# Designing a minibinder against a Pleosporales thioesterase domain-containing protein

The starting design is a 94-residue minibinder that rests a strand and two helices against a thioesterase domain-containing protein from Pleosporales. All structures and binding outcomes here are computed predictions, not laboratory measurements.

Target sequence: MSGSLHGGAVALLFDICTSTAINAVNREGFWDTGHVSRNLNCTYMRPAPEGAKVFVESWVVHLGKRMGLTAGVMKLDSLDGKVCYSCEHGKASVGSSSL

Starting design: DDDEEEVGKAIIELFVAGSKGDDGFERALRKFQKALKRFLKKIKKKNGGKVLKRVVMAFSVPSFNVKKLRKFSDFGVTDDDDDPVVLFFFFKFV

This is the structural model for those sequences.
């Protein structure tokens, strides 16, 4: 155990949180039938120690018909805290909306 | 609320499965996504259909042994003067 948040867990949390941002803004017939990752790029700036509180913030940068981009940051201790990690997450809609 | 609690339980199960390489990870992921979808639908109704610009999840960095996890949720809606609302989740791993 390294005493800090594992890099794989960082990627998982960003995947979950940025995907959730899409689901938070979707609607019937628009990104509501599933989406898959095209890429997930994480930047590791400083470790989040074991027991520390982290805030994972995510948002949609852009959603087109089939392709989207989301982004996220992890902040330590508060929403105004130091940035530990950041990510950009490319997504593709898997739904058939072309009818 | 019950849907909020289900999301919290599901994400804890998902994190435990992922950290241990549990073969139940895929099942846990589907449960989480289903619970989250139901919860987000309620939140969108409550906010009068306003677009949620940000999703925030908060939790404590987990220890290696996570069998005794405690979930804390603090669901708030934060609004800038002219901006849509932000949803907060707070989870604590013990």
């Amino acid at each position: 155990m390294s005493g800090s948040l594992h890099g794989g867990a960082v990627a998982l949390l960003f995947d979950i949180c940025t995907s959730t941002a899409i689901n938070a803004v979707n609607r019937e017939g628009f990104w509501d039938t599933g989406h898959v990752s095209r890429n997930l790029n994480c930047t590791y700036m400083r470790p989040a120690p074991e027991g520390a509180k982290v805030f994972v913030e995510s948002w949609v940068v852009h959603l087109g018909k089939r392709m989207g981009l989301t982004a996220g940051v992890m902040k330590l201790d508060s929403l105004d805290g130091k940035v530990c990690y950041s990510c950009e997450h490319g997504k593709a809609s898997v739904g058939s909306s072309s009818l | 609320d019950d849907d909020e609690e289900e999301v919290g339980k599901a994400i804890i199960e998902l994190f435990v499965a992922g950290s241990k390489g549990d073969d139940g990870f895929e099942r846990a992921l589907r449960k989480f996504q289903k619970a989250l979808k139901r919860f987000l639908k309620k939140i969108k109704k409550k906010n009068g259909g306003k677009v949620l610009k940000r999703v925030v999840m908060a939790f404590s960095v987990p220890s290696f042994n996570v069998k005794k996890l405690r979930k804390f949720s603090d669901f708030g809606v934060t609004d800038d003067d002219d901006d849509p609302v932000v949803l907060f989740f707070f989870f604590k791993f013990v």

The binder's first strand pairs with a target strand through backbone hydrogen bonds from V55, M57, F59 and V61. Its second helix lays F32, L36, L40 and K44 along the target's helical surface, from I16 to loop residue N26. Each step makes one swap in the working design, the best design so far.

1. Problem: Does V to N at position 55 leave the target bound more firmly in the model? Solution: No, less firmly. In the binder's first strand, V55 packs against target C17, T20 and A21 and hydrogen bonds to target S58. The asparagine variant cannot be placed reliably, plausibly because a polar amide suits this largely nonpolar patch poorly. Valine stays.

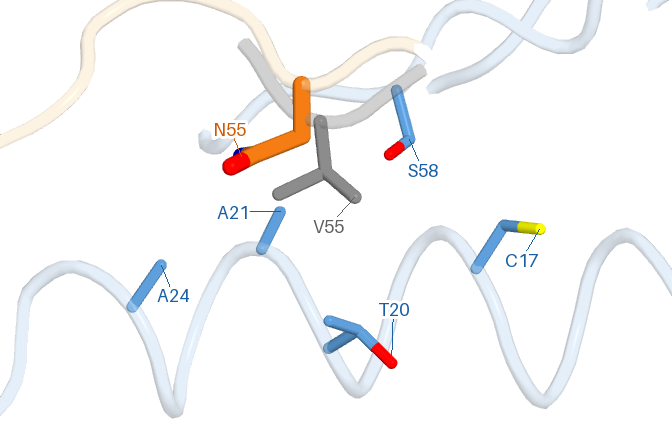
V to N at position 55, with the old side chain gray, the new one orange, and target C17, T20, A21, A24 and S58 blue. Each close-up shows one of several predicted models, with close polar atoms joined by dashes; some don't hold up in repeat predictions, and the text doesn't count them.

2. Problem: With F to S at position 64, would the binder lose grip? Solution: No, its predicted grip stays the same. This loop residue only grazes target E50 in either form, so the ring seems to contribute little. The working design is unchanged.

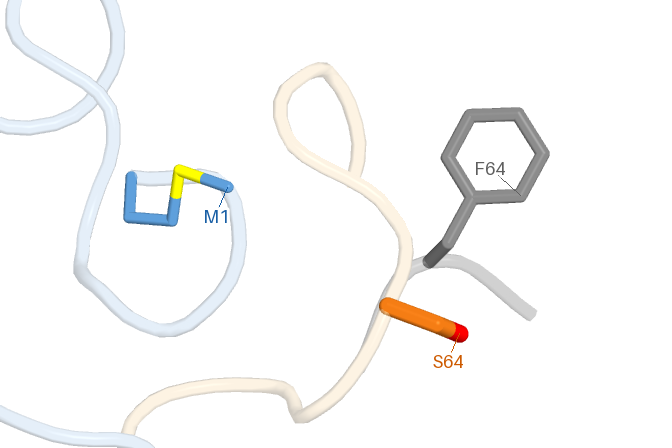
F to S at position 64, with target M1.

3. Problem: Determine whether F to Q at position 59 retains, exceeds or falls short of the working design's binding. Solution: Predicted binding falls short. Binder strand residue F59 rests against target L13, V54 and V56, while glutamine leaves the binding arrangement uncertain. This hydrophobic patch probably needs a nonpolar partner, and phenylalanine is kept.

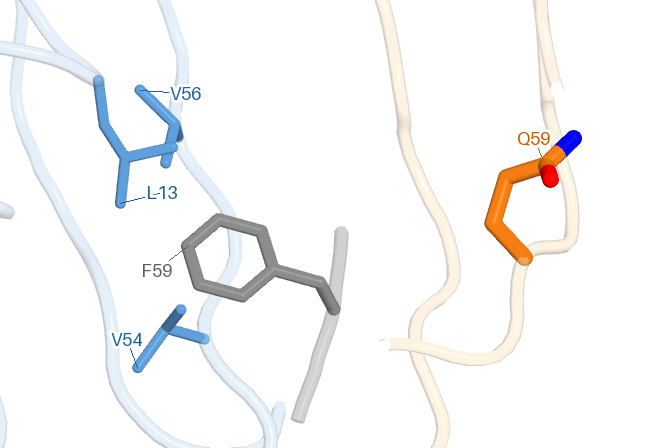
F to Q at position 59, overlaid on the earlier pose, with target L13, V54 and V56.

4. Problem: Does A to L at position 58 make a stronger binder? Solution: No, the two are predicted to be equivalent. Both side chains reach from the first strand to target F55, and the larger one finds no further partner. Alanine remains.

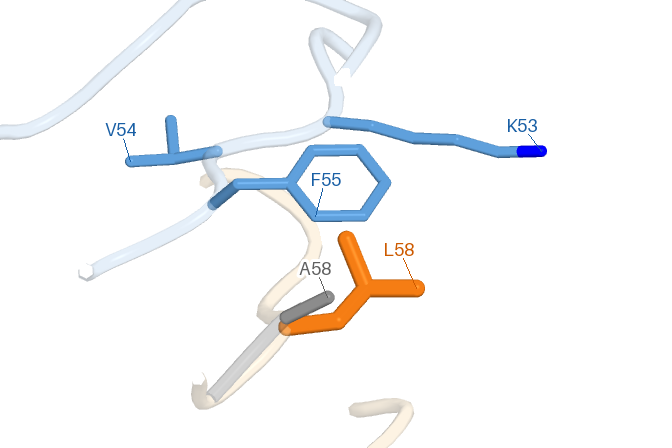
A to L at position 58, with target K53, V54 and F55.

5. Problem: Is the target held more firmly after F to W at position 64? Solution: No, just as firmly in the model. Tryptophan trades a glancing contact with target E50 for packing against target H6. With serine also neutral, this loop position appears indifferent to size, and the swap is not kept.

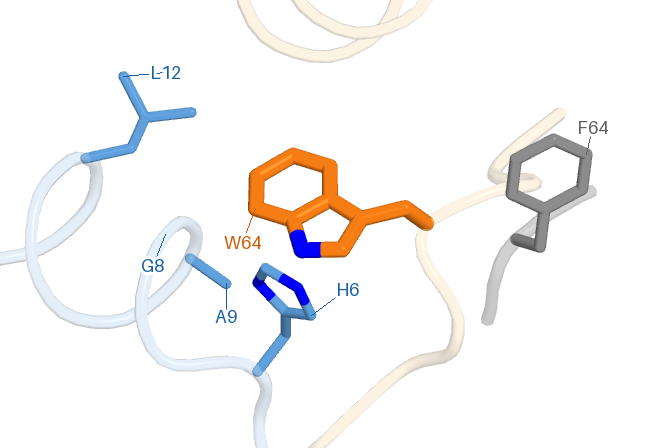
F to W at position 64, the old binder overlaid on the new pose, with target H6, G8, A9 and L12.

6. Problem: Would V to S at position 61 loosen the binder's grip? Solution: No, the computed grip is about the same. Serine gives up packing against target L5, P49, E50 and V54, but touches target A52 and keeps the backbone hydrogen bonds to G51 and A52. Backbone pairing may matter more than the side chain at this end of the strand. Valine stays.

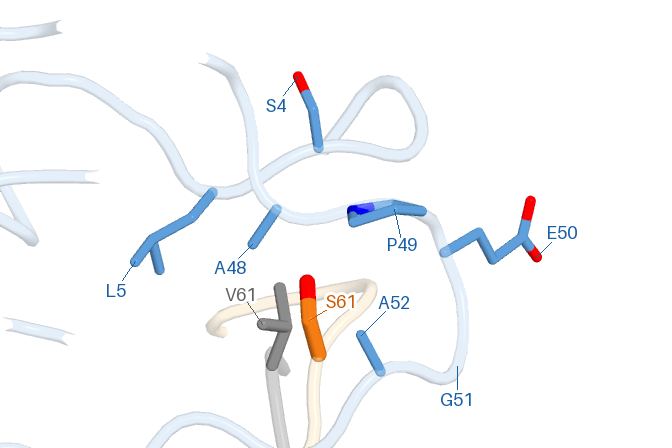
V to S at position 61, with target L5, P49, E50, G51 and A52.

7. Problem: Does F to L at position 88 retain, exceed or fall short of the working design's binding? Solution: It is predicted to retain it. This position in the binder's third strand makes no lasting target contact with either hydrophobic side chain. The swap is set aside.

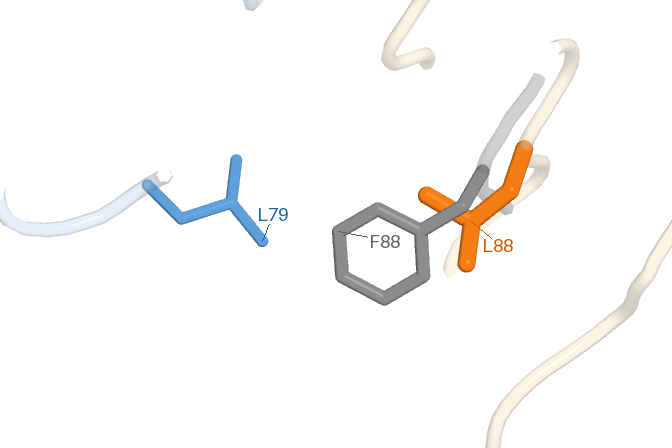
F to L at position 88, with target L79.

8. Problem: Is the binder stronger with L to F at position 52? Solution: Yes, it is predicted to be stronger. This loop residue still packs against target A24 and now also forms a backbone hydrogen bond with it, although binder L40 loses target A24 and binder V56 loses target F55. The ring cannot make that bond itself, so it may help by repositioning the loop. F52 joins the working design.

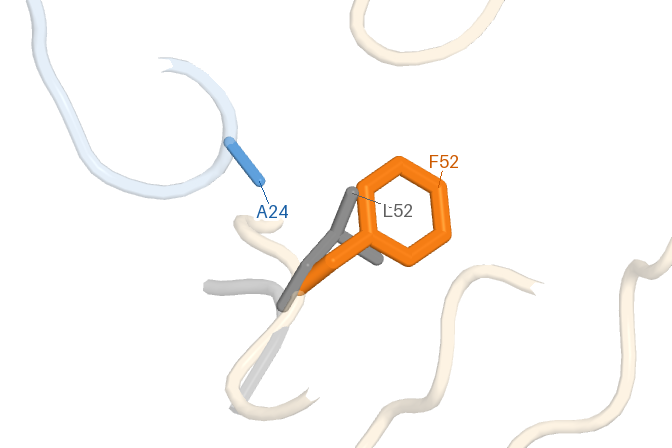
L to F at position 52, with target A24.

9. Problem: Does L to K at position 29 leave the target more firmly bound? Solution: Yes, more firmly, by prediction. Leucine, in the second helix, has no stable target partner, whereas lysine forms a salt bridge with target D15. Binder L14 also shifts from target I16 to L12, and binder K37 gains a hydrogen bond to the backbone of target D32. The new charge pair is a likely cause, and K29 is carried forward.

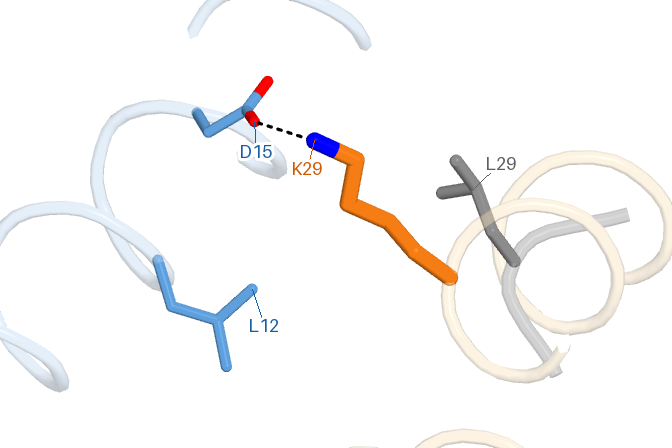
L to K at position 29, with target L12 and D15.

10. Problem: With V to I at position 56, would the binder lose grip? Solution: Yes, its grip is expected to loosen. Both residues pack from the first strand against target E57 and L79, so the contacts do not explain the loss. Valine is kept.

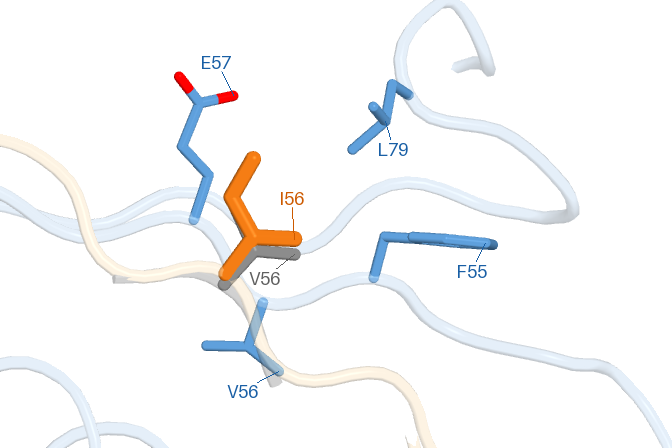
V to I at position 56, with target F55, V56, E57 and L79.

11. Problem: Determine whether R to M at position 54 retains, exceeds or falls short of the working design's binding. Solution: It falls far short in the prediction. Binder strand residue R54 only brushes target E57 and S58 in the working design, though it forms a salt bridge with E57 in the starting one. The methionine variant has no dependable placement. Losing the positive charge near E57 may be responsible, but such light contacts hardly explain so large a drop. Arginine stays.

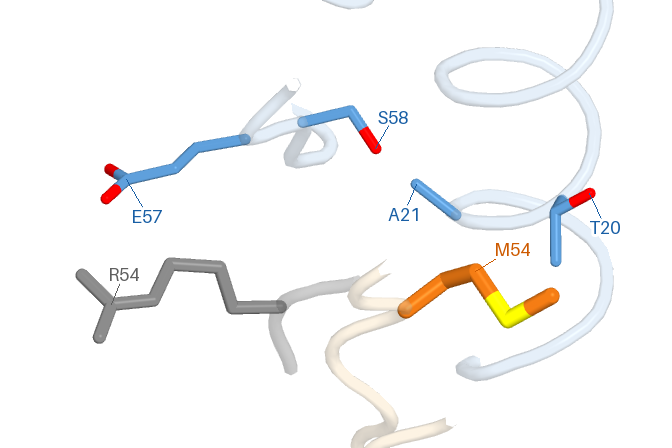
R to M at position 54, overlaid on the earlier pose, with target T20, A21, E57 and S58.

12. Problem: Does P to H at position 62 give a stronger binder? Solution: No, a weaker one in the model. The loop proline skims target E50, and histidine skims E50 and G51. Binder I11 gains target I16, but binder M57 loses it, and binder V55 loses target C17 and a hydrogen bond to target S58. Proline's rigidity may help seat the neighbouring strand, and it is retained.

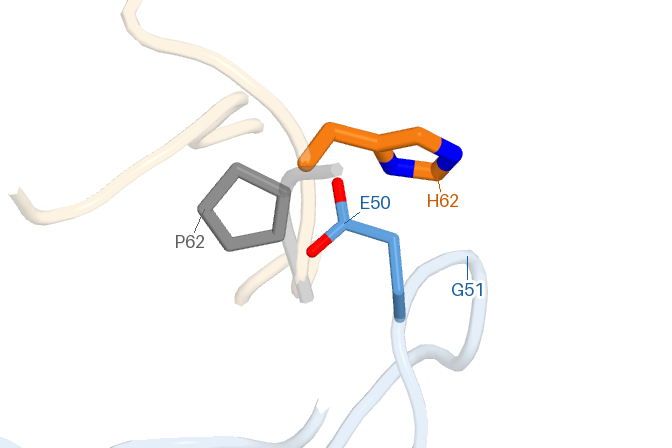
P to H at position 62, with target E50 and G51.

13. Problem: Is the target bound more firmly after K to R at position 37? Solution: No, just as firmly, as computed. On the second helix, lysine's hydrogen bond to the backbone of target D32 gives way to arginine's packing against target N23. The trade appears even, and lysine remains.

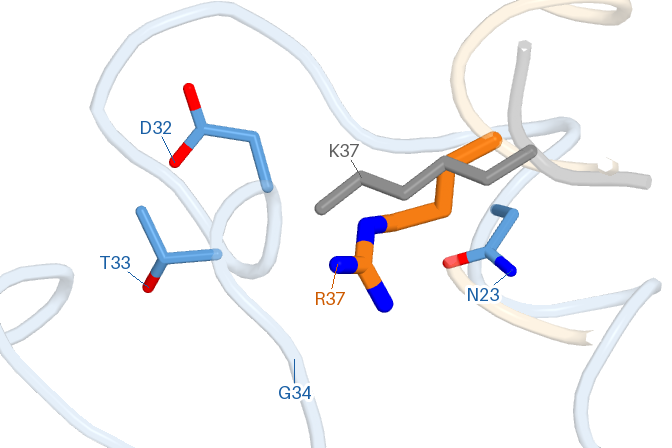
K to R at position 37, with target N23, D32, T33 and G34.

14. Problem: Would R to G at position 70 cost the binder grip? Solution: No, the predicted grip holds. Neither residue keeps up contact with the target from this loop, which probably explains why removing the charge matters little. The working design is unchanged.

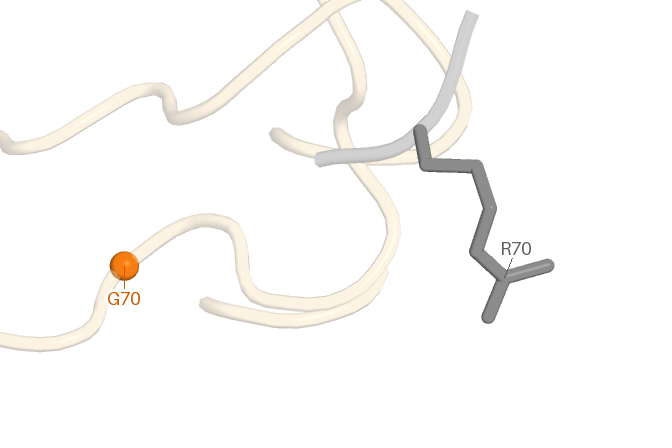
R to G at position 70, the old binder overlaid on the new pose, with no target residue near enough to draw.

15. Problem: Does S to E at position 63 retain, exceed or fall short of the working design's binding? Solution: Modelled binding falls short. The loop serine lightly touches target E50, while glutamate has no settled contact, and binder L14 slips from target L12 back to I16. Repulsion between the two glutamates is a reasonable guess. Serine stays.

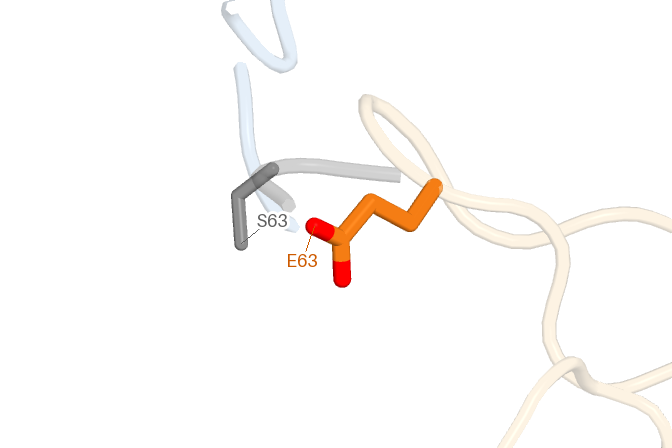
S to E at position 63, the old binder overlaid on the new pose, with no target residue near enough to draw.

16. Problem: Is the binder stronger with K to R at position 44? Solution: Yes, it is predicted to be far stronger. From the second helix, arginine keeps lysine's hydrogen bonds to target N26 and the backbone of N23 and N26, along with its packing against target A24. It also reaches target V25, while binder K29 gains packing against target L12. The broad, flat guanidinium group may let it cover more surface while still donating hydrogen bonds. R44 is adopted.

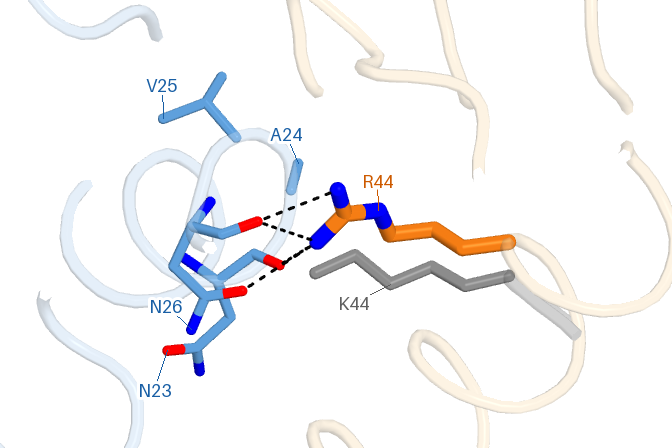
K to R at position 44, with target N23, A24, V25 and N26.

The best design combines L to F at position 52, L to K at position 29 and K to R at position 44. It is predicted to bind far better than the start, with a confidently modelled interface.

Final design: DDDEEEVGKAIIELFVAGSKGDDGFERAKRKFQKALKRFLKKIRKKNGGKVFKRVVMAFSVPSFNVKKLRKFSDFGVTDDDDDPVVLFFFFKFV

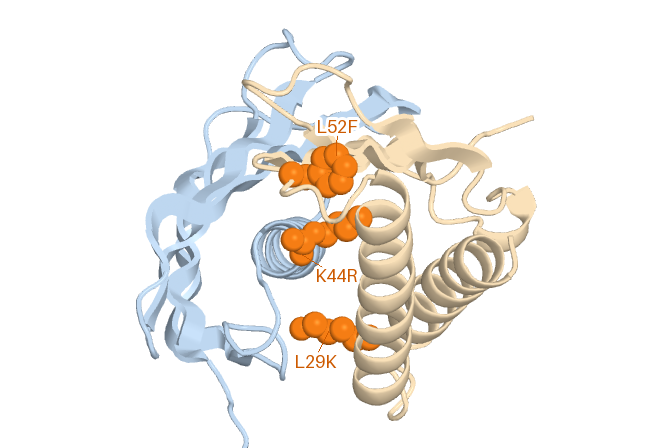
The whole final complex, with the target pale blue, the binder pale orange and the side chains that differ from the start as orange spheres.

The predictions favor a binder strand that pairs with the target's backbone and offers nonpolar side chains: V55 against target T20 and A21, and F59 against target L13, V54 and V56. Around it, they favor arginine at 44 against target N23 to N26, phenylalanine at 52 beside target A24, and positive charges at 29 and 54 facing target D15 and E57. Binder F32, L36, L40 and M57 also cover the target's helical surface, though no swap tests them.

The predictions argue against polar amides at binder positions 55 and 59, methionine in place of R54, isoleucine at 56, histidine in place of P62, and glutamate at 63 near target E50. Binder positions 37, 58, 61, 64, 70 and 88 tolerate the swaps tried, with no predicted gain.